Client: A phenylalanine on a helix, next to an open strand edge, marks the site on my target, a DUF1330 domain-containing protein from Pseudomonadota.

The target sequence is: MGTTEYSREALEAVAETLAEEGPVYMINMVRYRAEADYGEERDLPACSGREAYFERYAPAFAKVAQGEDYSVFFVGNVRGMLASENGESWDDVVIVRYSAFSALRRILESEAYKSEAAPHRGAALADWRFIATTSPFTAG

My starting minibinder, 66 residues long, is: MRRIERGDMSAEFERDGLAAYVVVRARRDGEERRERFLIGNDDYPPDQARSLLNFLISIVEGQLER

Predicted structure:
């Protein structure tokens, strides 16, 4: 069973946990749909989920987020699951560093993100984990 | 596929020792800007490589257009 939406309640809980404003490394574990699924509408050319994620969602995200201090920290292609639940699989790991959790929050809660970026994420992904982390060893 | 161009921007895979990167370059007003992104591997199938390179161009493009 896949999840492609984050929880507002979880967002608020993480914000309280990360009361100090410091860098947050958001780990995205993603599994793509074979074909991007925009529901009943056919107003976009057909493409794979991976294509929708990197070529439609990412540009929309970048435009929405251009006023915030963030960077792509790591992109990795999953090569295998050495310990996992039965049937669990992931395609890529994308780690994005935000200067503060509030930067991510402003993006996610913006009307522009909800209308212009989020539909592409929903069309692209069959499953998603969106994990907030911090590090005592600040990246250089 | 190792490199693409999109407008006045380009992205390509590079290695530095054991680490693999994508380097994005943008030519603006006669100057070149360069950003480097750590990646887990660089042996992507061509369609996936194109998607990754386009992704990172889009990230840099958005940062330049603030």
């Amino acid at each position: 069973m896949g999840t492609t939406e984050y929880s507002r309640e979880a967002l608020e809980a993480v914000a309280e946990t990360l009361a100090e404003e410091g860098p947050v490394y958001m780990i995205n574990m993603v599994r793509y749909r074979a074909e991007a699924d925009y529901g009943e509408e056919r107003d976009l050319p057909a493409c794979s989920g991976r294509e929708a994620y990197f070529e439609r969602y990412a540009p929309a995200f970048a435009k929405v987020a251009q006023g915030e201090d963030y960077s792509v920290f790591f992109v990795g292609n999953v090569r295998g699951m050495l310990a996992s639940e039965n049937g669990e699989s992931w395609d890529d790991v994308v780690i994005v560093r935000y200067s503060a959790f509030s930067a991510l929050r402003r993006i996610l809660e913006s009307e522009a993100y909800k209308s212009e970026a989020a539909p592409h994420r929903g069309a692209a992904l069959a499953d998603w984990r969106f994990i907030a982390t911090t590090s005592p060893f600040t990246a250089g | 596929m190792r490199r693409i161009e999109r407008g006045d921007m380009s992205a390509e895979f590079e290695r530095d020792g054991l680490a693999a990167y994508v380097v994005v370059r943008a030519r603006r007003d006669g100057e070149e800007r360069r950003e480097r992104f750590l990646i887990g591997n660089d042996d992507y199938p061509p369609d996936q490589a194109r998607s990754l390179l386009n992704f990172l161009i889009s990230i840099v493009e958005g940062q330049l257009e603030r």

How do they fit together?

Consultant: Every structure and outcome here is computed, and none is confirmed by experiment. Binder L38 and G40 form backbone hydrogen bonds with target V75 on that strand, while the binder's helix lies against the phenylalanine, F54, and its neighbors. Each trial is compared with the reference, the best design so far.

Client: What does S51M+I59K do?

Consultant: It is predicted to be very damaging. In the reference, binder S51 touches target F54 and hydrogen-bonds to E55, while binder I59 rests on target Y70 and V72. The variant has no reliable placement. Losing the hydroxyl or pushing a charge into a hydrophobic patch could each be responsible.

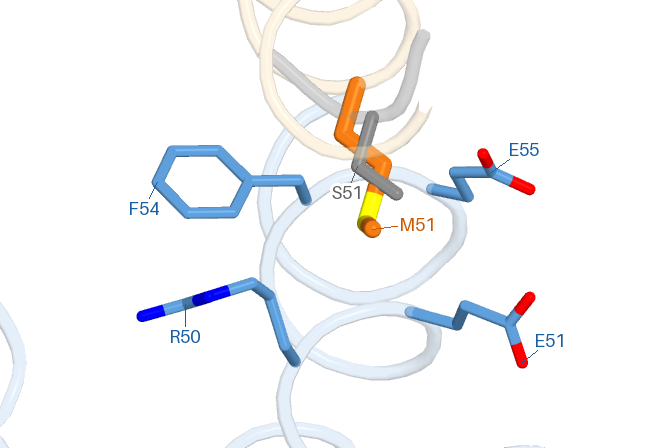
S51M beside target R50, E51, F54 and E55, with the old side chain gray, the new one orange and target residues blue. Each close-up shows one of several predicted models, with close polar atoms joined by dashes; the discussion ignores those that don't recur across predictions.

Client: And F55D+I59V?

Consultant: That comes out far behind in the prediction. F55, on the binder's helix, normally nestles against target F54, A58 and V72. Aspartate probably suits that nonpolar surface poorly, and valine shortens the neighboring side chain, but no dependable complex emerges to show it.

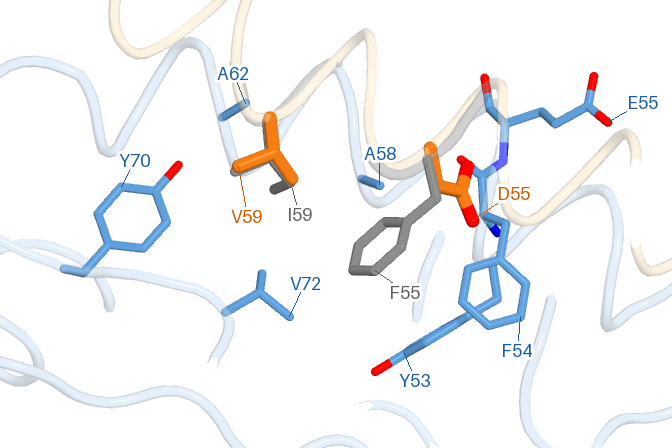
F55D+I59V, overlaid on the reference pose, near target F54, A58, Y70 and V72.

Client: How about I39F+S58K?

Consultant: It is much less likely to bind, by the model. Binder loop residue I39 only grazes target F74 and V75, and binder S58 sits against target P59. Both replacements are larger, so crowding is plausible, though the variant's position is uncertain.

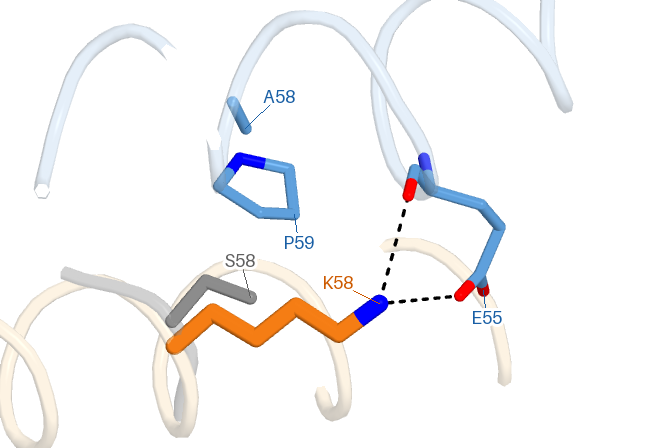
S58K near target E55, A58 and P59.

Client: What happens with L38F+N54Y+L56F?

Consultant: This is expected to be a weaker binder. Binder L38 lies against target F74, binder L56 meets V72, and binder N54 skims E55. The added rings may not fit those spaces, but without a trustworthy arrangement I cannot single one out.

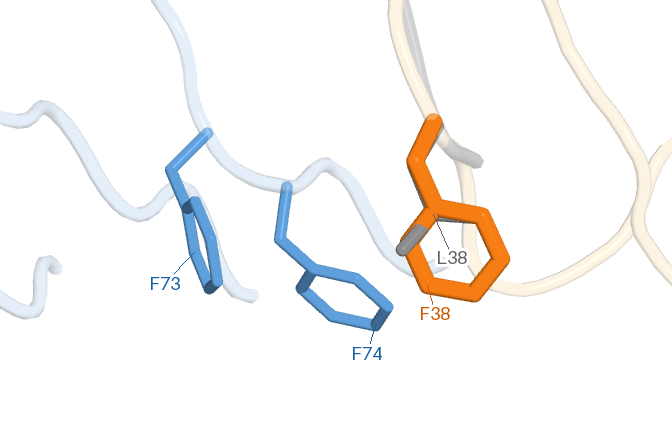
L38F beside target F73 and F74.

Client: And N41R+G62A+R66Q?

Consultant: It comes out ahead in the prediction and becomes the reference. In the binder's loop, N41 hardly reaches target N77, whereas R41 lies against it and hydrogen-bonds to it, despite the like charge of target R79 nearby. On the binder's helix, G62 has only glancing contacts, but alanine meets target A62 and makes a backbone hydrogen bond to target Q66. Its methyl may also steady the helix.

There are losses too. The binder's new Q66 only brushes target Q66, where arginine makes fuller contact. Binder D43 loses its salt bridge to target R79, and binder L56 and I59 ease away from target V72 and Y70, respectively. The gains presumably outweigh this, though no mutation can take the credit alone.

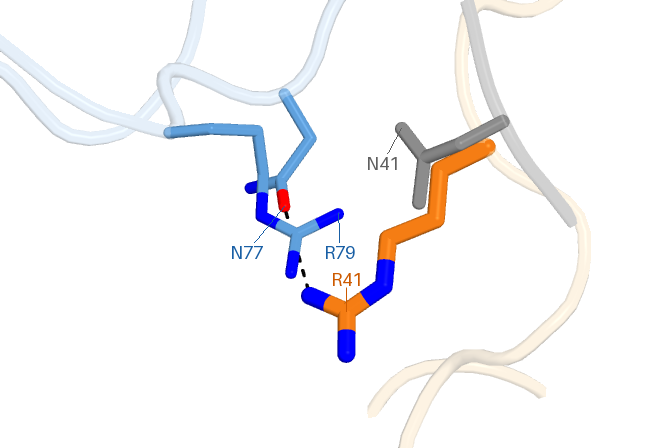
N41R beside target N77 and R79.

Client: With those carried forward, what does L38M+N54Q+I59V do?

Consultant: The prediction puts it far behind, with no settled docking. In the reference, binder L38, N54 and I59 touch target F74, E55 and V72, respectively. These mutations largely preserve chemistry, which suggests that length and shape matter at one or more of the positions.

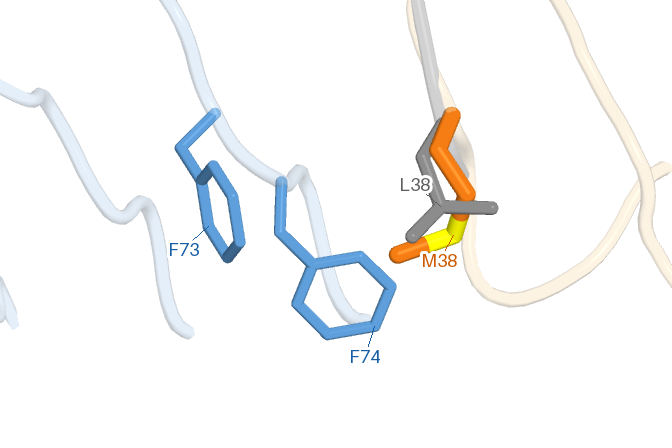
L38M, overlaid on the reference pose, beside target F73 and F74.

Client: What about I39K+N54D+S58D?

Consultant: A much weaker binder is expected, and its placement is unresolved. Aspartates at binder 54 and 58 would face target E55 and P59, so repulsion from the glutamate is possible. Lysine also replaces a hydrophobic residue on the fringe of target F74 and V75.

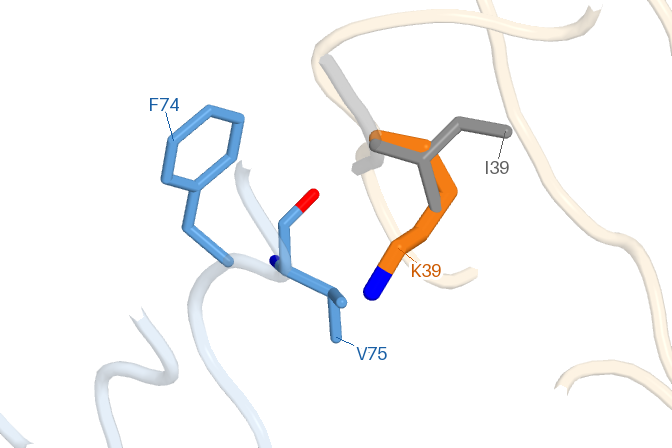
I39K, overlaid on the reference pose, near target F74 and V75.

Client: How does F55W+S58Y fare?

Consultant: It is predicted to be severely damaging. Binder F55 and S58 already reach the target helix, around A58 and P59. Enlarging both could hold the helices apart, although the modelled complex is too doubtful to confirm that.

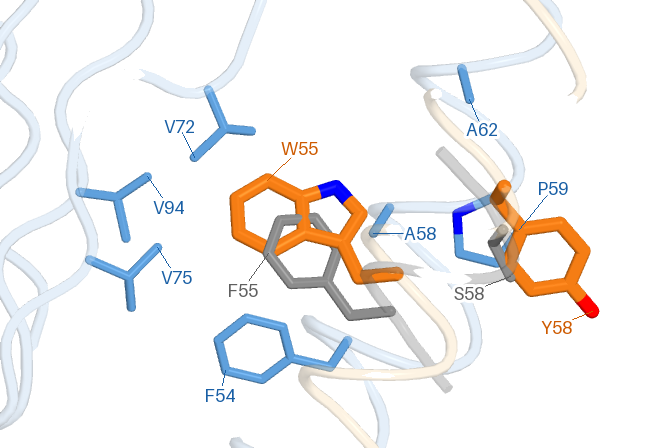
F55W+S58Y near target F54, A58, P59 and V72.

Client: And D47R+Q66M?

Consultant: By the model, binding is far less likely, and no clear pose appears. Binder D47, early in the helix, has no consistent target contact, and the binder's terminal Q66 only skims target Q66. The contacts do not explain this result.

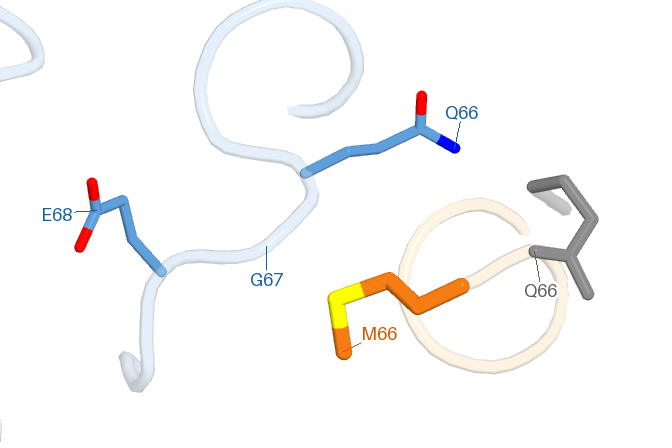
Q66M near target Q66, G67 and E68.

Client: What comes of S51R+L52W+F55Y?

Consultant: It falls far behind in the prediction. Binder S51, L52 and F55 together cover target F54, E55, A58, V72 and V75. Each grows, and tyrosine brings a hydroxyl to a nonpolar patch. Overfilling the center of the interface may be why it finds no convincing fit.

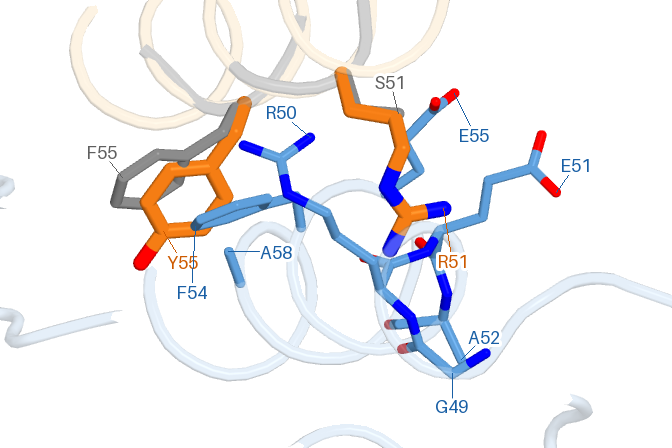
S51R+F55Y, overlaid on the reference pose, near target R50, F54, E55 and A58.

Client: And L38A+S51I?

Consultant: That is expected to be a weaker binder. Binder A38 keeps the backbone hydrogen bond to target V75 but no longer reaches F74. Binder I51 still touches target F54 but, lacking a hydroxyl, gives up the bond to E55. Binder N54, S58 and A62 also lose their packing, which suggests the helix sits less snugly.

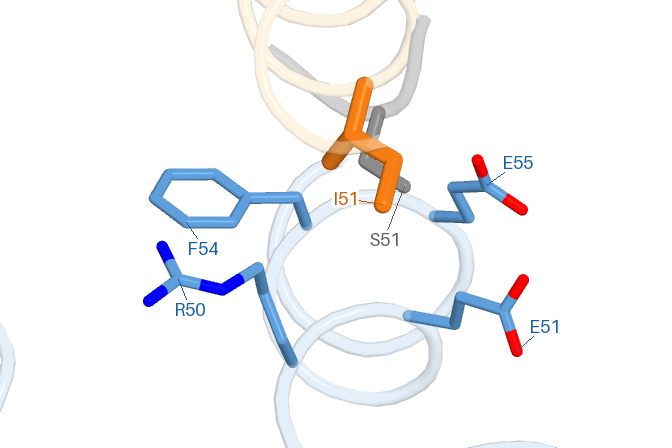
S51I beside target R50, E51, F54 and E55.

Client: What does G40Y+E65S do?

Consultant: The pair is predicted to be highly damaging, leaving the binding mode uncertain. In the reference, binder G40 pairs with the backbone of target V75, and binder E65 has a backbone hydrogen bond to target Q66. Glycine may allow a close approach or loop shape that tyrosine cannot, though E65S could contribute.

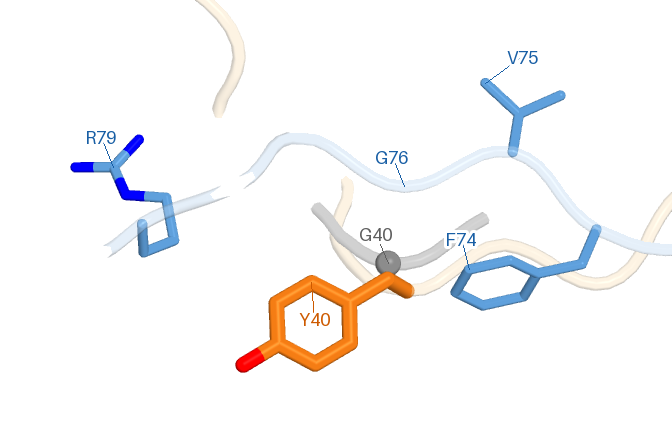
G40Y near target F74, V75, G76 and R79.

Client: How about F37L+I39V+A62L?

Consultant: It is much less likely to bind, by the model, and cannot be placed reliably. The mutations trim binder F37, a strand residue touching target V72, and binder I39 at the margin. They also put leucine where the binder's alanine already meets target A62. Gaps, crowding or both could be at work.

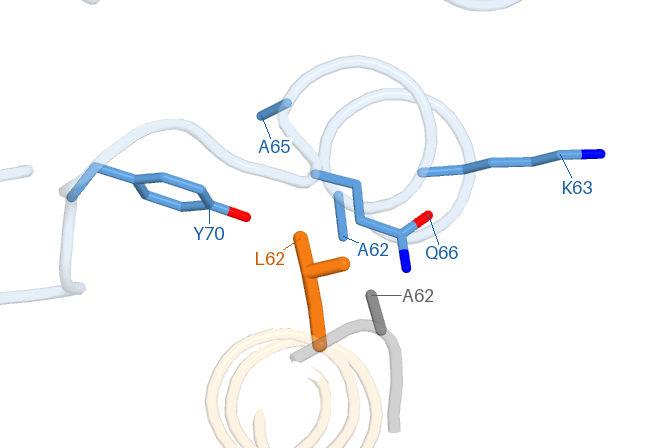
A62L near target A62, K63, A65, Q66 and Y70.

Client: And Y44F+F55L+Q66R?

Consultant: This comes out far behind in the prediction, without a credible pose. Binder Y44, a loop residue against target N77, loses its hydroxyl, and binder F55 loses the ring that spans target F54, A58 and V72. Either might matter. Position 66, which has little contact, returns to its starting arginine.

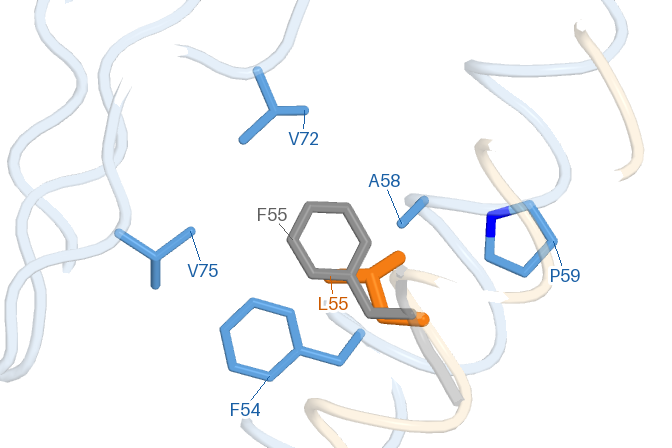
F55L, overlaid on the reference pose, near target F54, A58 and V72.

Client: What about R41D+N54R+Q66R?

Consultant: It is predicted to be damaging. Binder D41 gains a salt bridge to target R79, binder R54 turns a contact with target E55 into another, and binder R66 hydrogen-bonds to the backbone of target Q66. However, position 41 loses its hold on target N77, binder R50 loses its own bridge to E55, and binder S51 leaves target F54. The new charge pairs may simply displace more useful contacts.

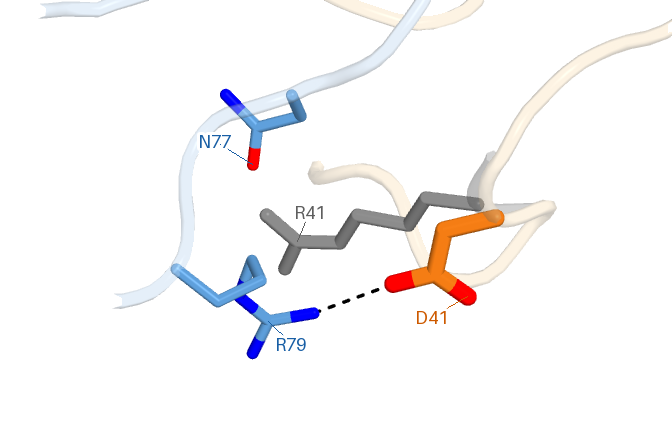
R41D beside target N77 and R79.

Client: And I4L+L56H?

Consultant: This is expected to be a much stronger binder, and it becomes the reference. Position 4, in the binder's first strand, has no stable target contact before or after. Binder L56 grazes target V72, while H56 grazes V75 instead. Binder L52 gains contact with target F54, so the helix may settle differently. That only partly explains so large a change, and the two mutations cannot be separated.

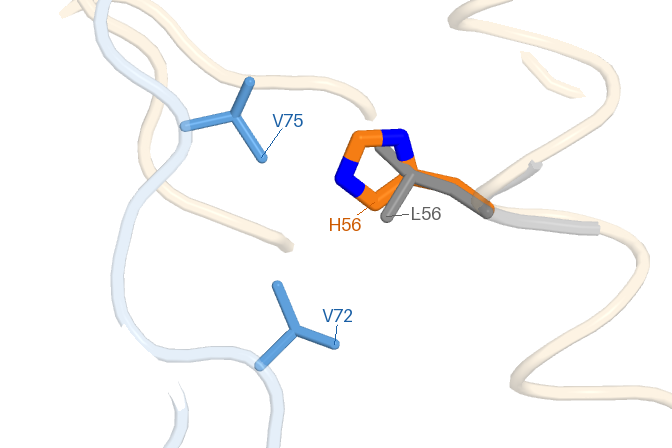
L56H near target V72 and V75.

Client: Which design is best overall?

Consultant: The one carrying I4L+N41R+L56H+G62A+R66Q. It comes out far ahead of the start in the prediction, with a confidently modelled interface.

Its sequence is: MRRLERGDMSAEFERDGLAAYVVVRARRDGEERRERFLIGRDDYPPDQARSLLNFHISIVEAQLEQ

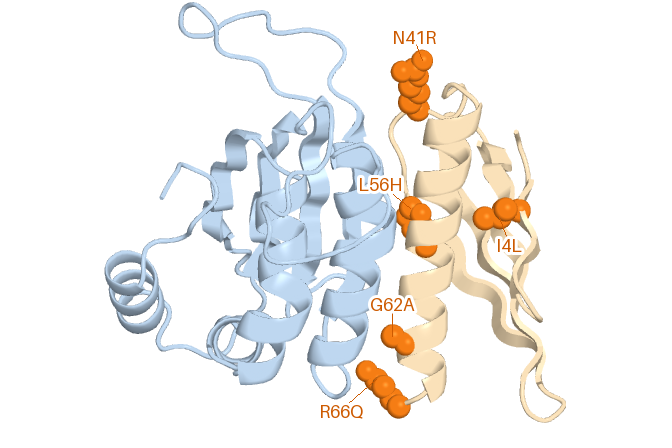
The whole final complex, with the target pale blue, the binder pale orange and side chains that differ from the start as orange spheres.

Client: So what does this target want from a binder?

Consultant: The predictions favor backbone pairing with target V75 through binder L38 and G40, with the leucine covering target F74, and binder R41 and Y44 against target N77. On the binder's helix, they favor hydrophobic L52, F55 and I59 over target F54, A58, V72 and V75. Around that core, they favor polar S51 and N54 to hydrogen-bond with target E55, and small residues at binder 58 and 62, facing target P59 and A62.

They disfavor combinations that add charge to the hydrophobic patch, enlarge the small contact residues, reshape binder L38, F55 or I59, or trade existing contacts for salt bridges. Because every trial combines mutations, these preferences are inferences about each position.